The target is a NIPSNAP domain-containing protein from Actinomycetota. Its binding site spans helices, strands and loops, mixing hydrophobic side chains with charged ones, including several arginines.

Target sequence: MRFELRTYDIIAGGMQDWLTLFAGKVVPMHEKFGMPVRAAWVDEGRSQFIWVREFIGSGTLAEQEARYRASPERAEVIGDEPRKFILNMQVQVVAKAFPG

Starting 93-residue minibinder: GLIPLSAFQDGSGARALLVYLIELFGEDPEVAHQYLLDSAEEVGEERFERPLRGALEVLADERDPEVREALRRRGTSAARARGFIEAQVNPRD

The two are predicted to dock like this:
């Protein structure tokens, strides 16, 4: 059972556009690749975006991410657009603390 | 000072690039971000990513005294510097 907690610093003034890109393109693409988004939040100051994805596909986390990253479909639909918004990112591999 | 775009072209300057980015990000993170966006556009993805991956490897060593001094001077950490660089080269979604 494999999850990533991801924390992004978003450039000033970019959060709304990032949320639009995330909900409209990133979430559906993650679902398609067996890496569903499980939760997402914005902090009180609206400068950080926090989210969790699960890896439910075959292979290691690295293998699943590599298939996603190399996908021509992801490149065509999303491309390099996230780079425009994300100032910094932190990633932690995590597991559920509780059953369910 | 500015590091020439040649740092993105041959990778020999990965440590110098890393130190420069630590200093620039510490001074003004959004300026550092724009510098990297501009660099990616100028040199193309492959030439942009290679030196940044080299910088990540230098950062992972944690023994480089110039890198350690830059981190200390800016009151930051290897983890923060990694997060800034990875946002530019790894899957950002």
């Amino acid at each position: 059972m494999r999850f990533e907690l991801r924390t992004y610093d978003i450039i000033a003034g970019g959060m709304q556009d990032w949320l639009t890109l995330f909900a409209g393109k990133v979430v559906p693409m993650h679902e398609k690749f067996g890496m569903p988004v499980r939760a997402a939040w914005v902090d009180e100051g609206r400068s950080q975006f926090i989210w969790v994805r699960e890896f439910i596909g075959s292979g290691t986390l690295a293998e699943q991410e590599a298939r996603y990253r190399a996908s021509p479909e992801r490149a065509e639909v999303i491309g390099d657009e996230p780079r425009k918004f994300i100032l910094n990112m932190q990633v932690q591999v995590v597991a559920k603390a509780f059953p369910g | 000072g500015l590091i020439p775009l040649s740092a993105f072209q041959d990778g020999s300057g990965a440590r110098a690039l890393l130190v420069y980015l630590i200093e620039l990000f510490g001074e003004d993170p959004e300026v550092a971000h724009q510098y990297l966006l501009d660099s990616a556009e100028e040199v193309g993805e492959e030439r942009f990513e290679r030196p940044l991956r080299g910088a990540l490897e230098v950062l992972a060593d944690e023994r480089d005294p110039e890198v350690r001094e830059a981190l200390r001077r800016r009151g930051t950490s290897a983890a923060r510097a990694r997060g800034f660089i990875e946002a530019q080269v790894n899957p950002r979604d």

All structures and binding outcomes here are computed, not measured. Each mutant changes the binder and is compared with the reference, the best design so far.

## Mutant A79S

Problem: True or false: A79S is predicted to bind less tightly than the starting design.

Solution: False; it is predicted to bind more tightly and becomes the reference. In helix 6, A79 has no steady target contact. Serine adds a hydroxyl and hydrogen-bonds to target Q90 through both side chain and backbone, which probably explains the gain.

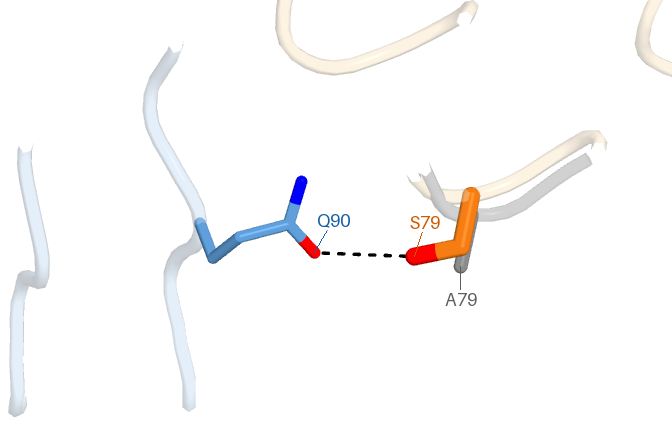
A79S beside target Q90, with the old side chain gray, the new one orange and target residues blue. The close-ups each come from a single predicted structure, whose polar contacts are dashed; the text goes by what most predictions agree on, which may be fewer bonds.

## Mutant E30Q

Problem: Does E30Q hold onto the target as well as the reference does?

Solution: Yes, about as well in the prediction; the reference stays. In helix 3, E30 rests against target I11 and L87 and hydrogen-bonds to the backbone of target A12. Neutral glutamine only grazes them, while binder N90 gains possibly compensating contact with target R69.

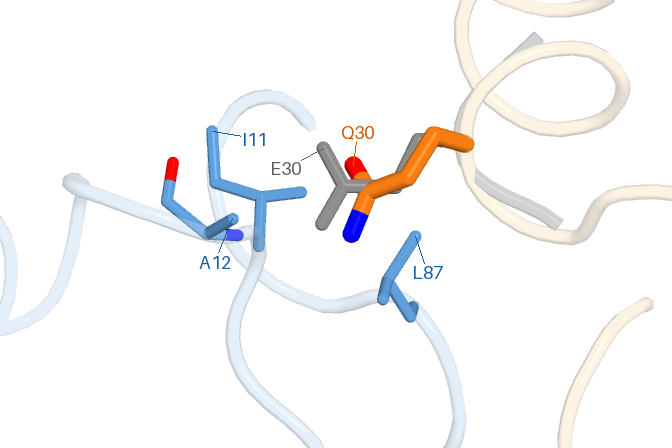
E30Q with target I11, A12 and L87.

## Mutant F48L

Problem: Is F48L better, worse or the same for binding?

Solution: About the same, as modelled, so it is not kept. In helix 4, F48 lies against target R83, which the smaller leucine hardly reaches. New packing of binder E45 against target D80 and R83 may offset this.

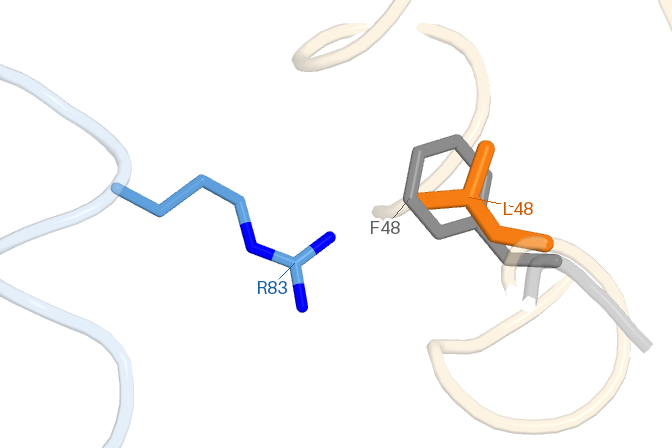
F48L with target R83.

## Mutant A40G, N90Y

Problem: Do A40G and N90Y together damage the interface?

Solution: Yes, predicted binding suffers, and both are dropped. Loop residue 90 goes from brushing target R69 and M89 to packing against R69, while position 40 loses its light touch on target R83. Glycine may destabilize helix 3, but neither mutation is tested alone.

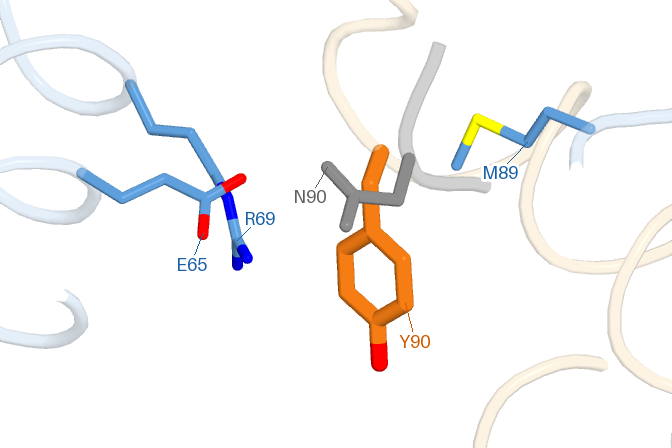
N90Y with target E65, R69 and M89.

## Mutant D10S

Problem: True or false: D10S binds less tightly than the reference.

Solution: False; predicted binding is roughly equal, and D10 stays. Neither aspartate nor serine makes lasting target contact from this loop position.

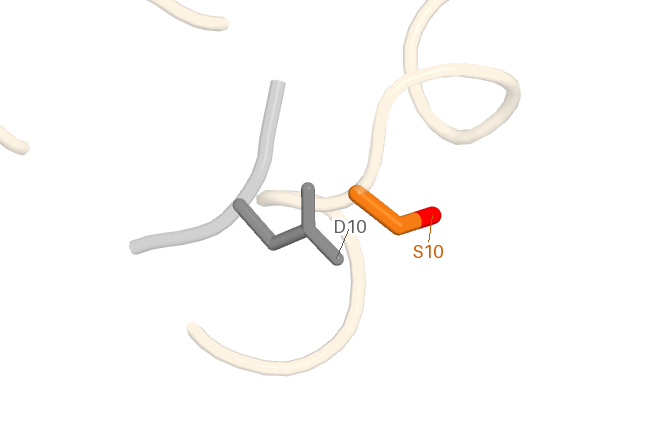
D10S, with the old binder laid onto the new pose and no target residue close enough to draw.

## Mutant F25M, P91E

Problem: With F25M and P91E, does the binder hold on as well as before?

Solution: Yes, it is predicted to hold on better, and both mutations enter the reference. Position 25 in helix 2 has no steady target contact either way, nor does loop residue P91 in the outgoing reference. E91 settles against target Y68 and R69 and makes a backbone hydrogen bond to target R6, despite approaching the like charge of target E65. Binder H33 and D93 lose some packing. Removing proline may free the loop to fit, though the two mutations' effects cannot be separated.

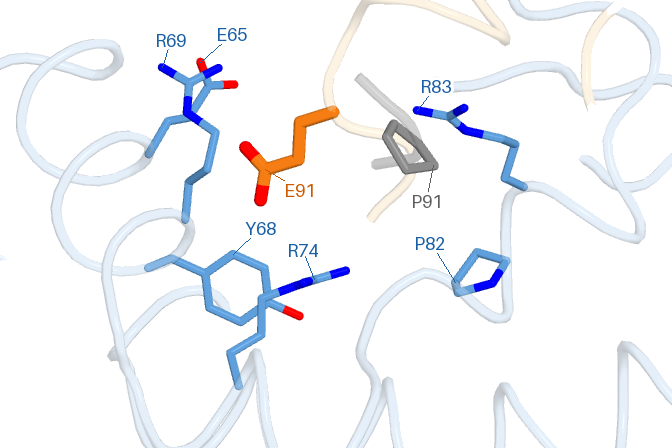
P91E with target E65, Y68, R69, R74, P82 and R83.

## Mutant R80Y, E86K

Problem: Is the mutant with R80Y and E86K better, worse or the same?

Solution: Predicted binding is about the same, so neither helix 6 mutation is kept. Tyrosine gives up R80's salt bridge to target D9, but retains the backbone hydrogen bond to target N88 and packs against that residue. K86 leans on target M89, which E86 only skims. These gains may balance the losses, which include some packing by binder E91 and D93.

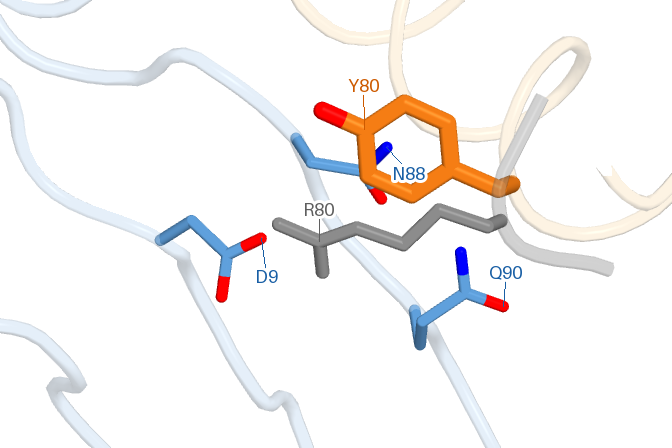
R80Y with target D9, N88 and Q90.

## Mutant H33F, A87F

Problem: Would H33F with A87F damage the interface?

Solution: Yes, predicted binding suffers greatly, and both are discarded. In helix 3, F33 packs against target I11, K84 and L87 but cannot make histidine's hydrogen bond to the target R83 backbone. In helix 6, A87 touches target I86 and N88, whereas F87 spreads over target P82, R83, I86 and M89. Binder E91 also loses its bond to target R6. Lost hydrogen bonds, added bulk or both may be responsible.

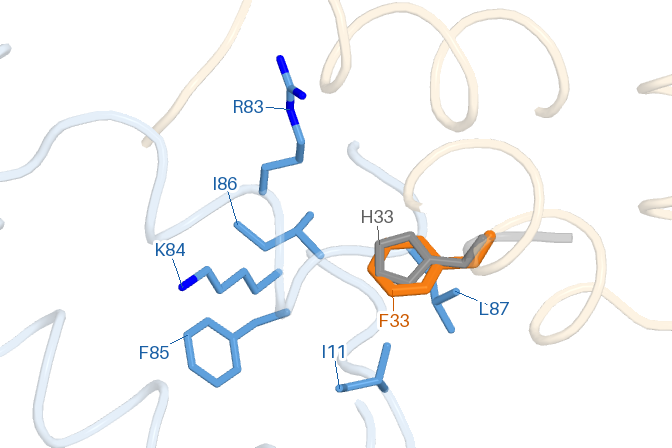
H33F with target I11 and R83 through L87.

## Mutant E30I, E91N

Problem: True or false: the mutant with E30I and E91N binds less tightly than the reference.

Solution: True, far less tightly by prediction, so the reference stands. Isoleucine loses E30's contacts with target I11, A12 and L87. The shorter N91 still meets target R69, but loses packing against target Y68 and the backbone bond to target R6. Either set of losses could matter.

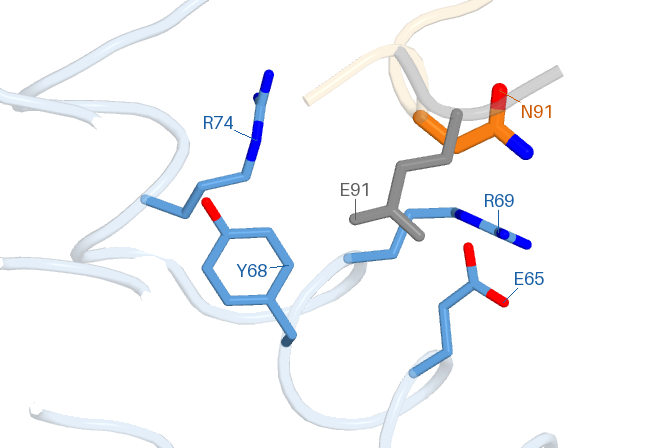
E91N with target E65, Y68, R69 and R74.

## Mutant R92D

Problem: Does R92D still hold onto the target as well as before?

Solution: Yes, and it is predicted to do better, becoming the reference. Loop residue R92 forms a salt bridge with target D80 but lies near the positive target R83. Aspartate sits differently, forming salt bridges with target R6, R53 and R69 and packing against target Y68 and R69. Matching this arginine cluster probably outweighs the nearby negative target E65 and binder E91's lost contacts with target R6 and Y68.

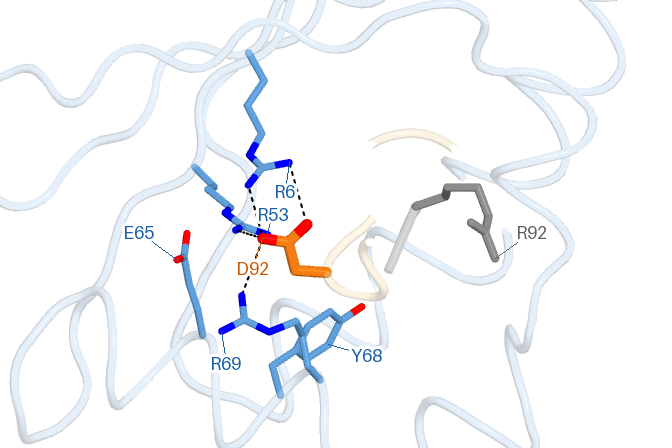
R92D with target R6, R53, E65, Y68 and R69, the old binder laid onto the new pose.

## Mutant H33N, Q88E

Problem: Do H33N and Q88E leave binding better, worse or the same?

Solution: Far worse, as computed, and neither is kept. N33 still touches target L87 but loses histidine's packing against target I11 and K84 and its bond to the target R83 backbone. In helix 6, Q88 hydrogen-bonds to the backbones of target R83 and I86; glutamate, lacking the amide donor, loses both bonds. A poorer grip on this backbone is a plausible cause, with each mutation's share unknown.

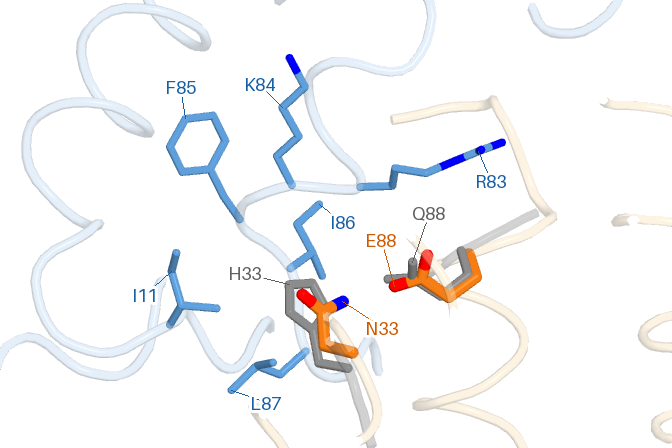
H33N and Q88E with target I11 and R83 through L87.

## Mutant E62R

Problem: Does E62R damage the interface?

Solution: No, binding is expected to hold, and the reference is unchanged. This loop position has no steady target contact with either charge.

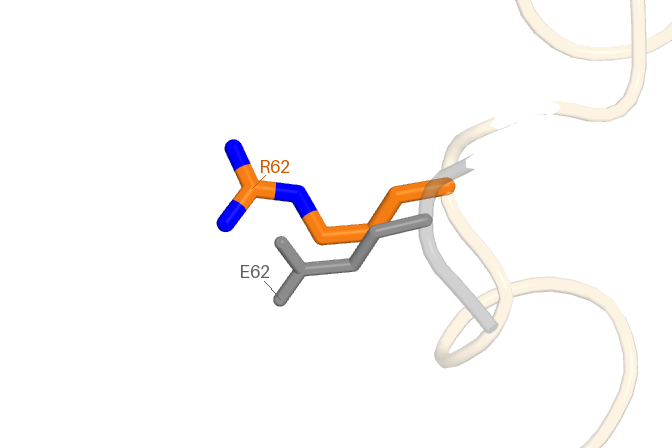
E62R, with no target residue close enough to draw.

## Mutant N90D

Problem: True or false: N90D binds less tightly than the reference.

Solution: False; modelled binding is roughly equal, and N90 stays. Both residues merely brush target R69 and M89, so the added negative charge apparently finds no firm partner.

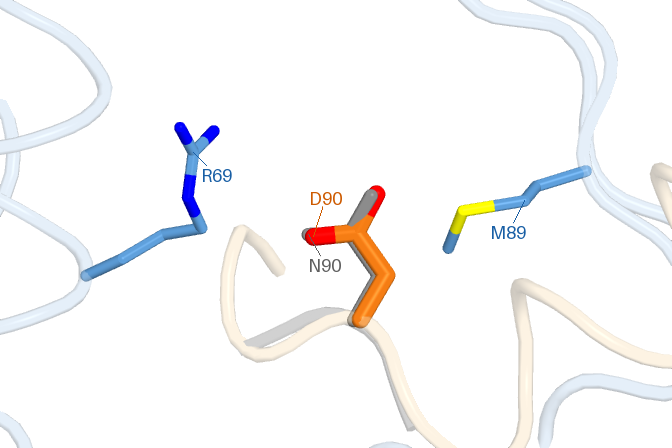
N90D with target R69 and M89.

## Mutant F84L

Problem: Does F84L hold on as well as the reference?

Solution: Yes, about as well by prediction, and it is not adopted. Both side chains in helix 6 only graze target L87 and N88. Binder R80 gains a hydrogen bond to target N88, while binder Q88 loses one to the target I86 backbone.

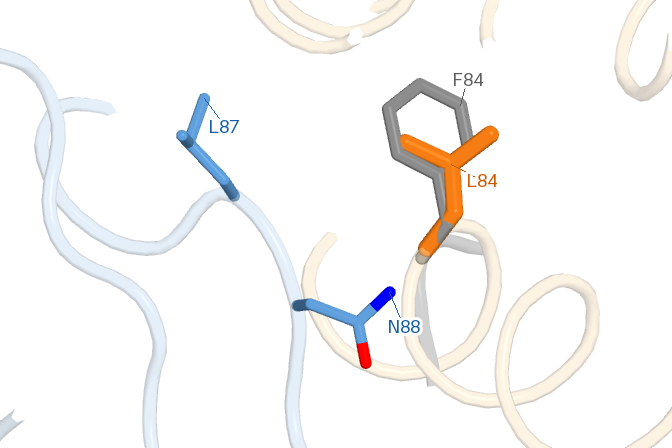
F84L with target L87 and N88.

## Mutant F84T

Problem: Is F84T better, worse or the same for binding?

Solution: The predictions are about the same, so F84 remains. Threonine turns a glancing contact into a hydrogen bond with target N88, and binder R80 and Q88 change as with leucine. An aromatic ring seems unnecessary here.

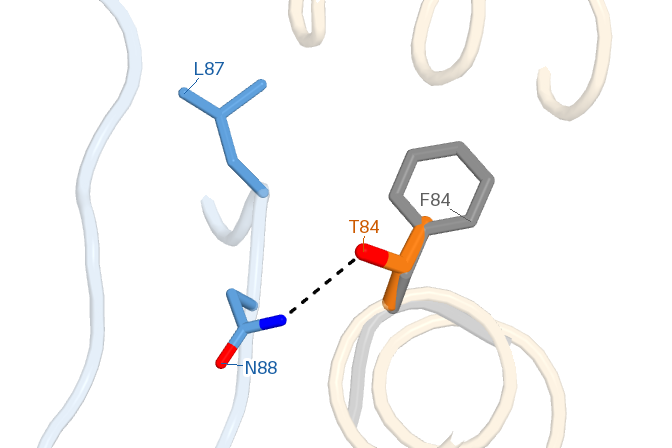
F84T with target L87 and N88.

## Mutant A87V

Problem: Would A87V damage the interface?

Solution: No, predicted binding holds about level, and alanine stays. Valine keeps the contacts with target I86 and N88 and adds target R83 and M89. However, binder Q88 loses its bonds to the target R83 and I86 backbones, perhaps cancelling the benefit.

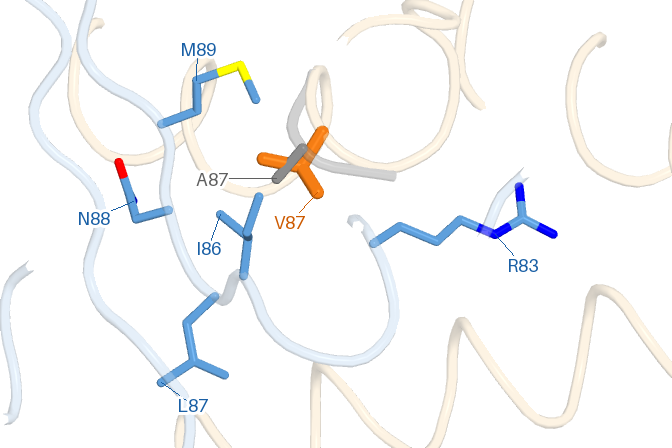
A87V with target R83 and I86 through M89.

## What the target wants

The best design is the R92D mutant, which also carries F25M, A79S and P91E. It is predicted to bind far better than the starting design, with a confidently modelled interface.

Final sequence: GLIPLSAFQDGSGARALLVYLIELMGEDPEVAHQYLLDSAEEVGEERFERPLRGALEVLADERDPEVREALRRRGTSASRARGFIEAQVNEDD

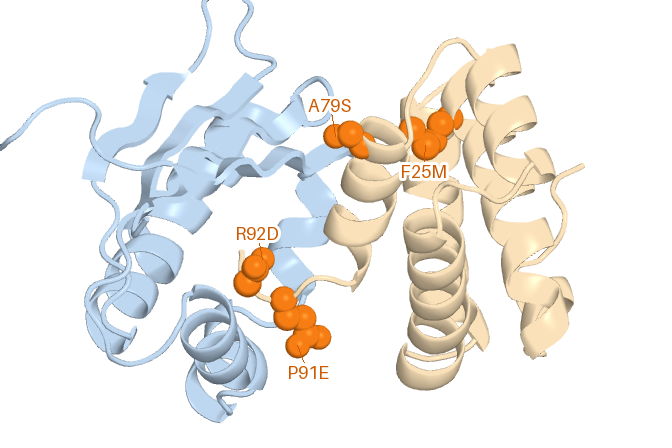
The final complex, target pale blue and binder pale orange, with side chains that differ from the start as orange spheres.

The predictions favor an acidic binder tail, with E91 followed by D92 facing target R6, R53 and R69, and D93 pairing with target R74. In helix 6, they favor serine at 79 for target Q90, a small side chain at 87 and a hydrogen-bond donor such as glutamine at 88. In helix 3, they favor histidine at 33, which both packs and hydrogen-bonds, and glutamate or glutamine at 30.

The combinations to avoid are H33F with A87F, H33N with Q88E, E30I with E91N and, less severely, A40G with N90Y. The changes tried at binder positions 10, 48, 62 and 84 make little predicted difference, and extra packing brings no predicted gain where it comes at the cost of the hydrogen bonds from H33 or Q88 to the target backbone.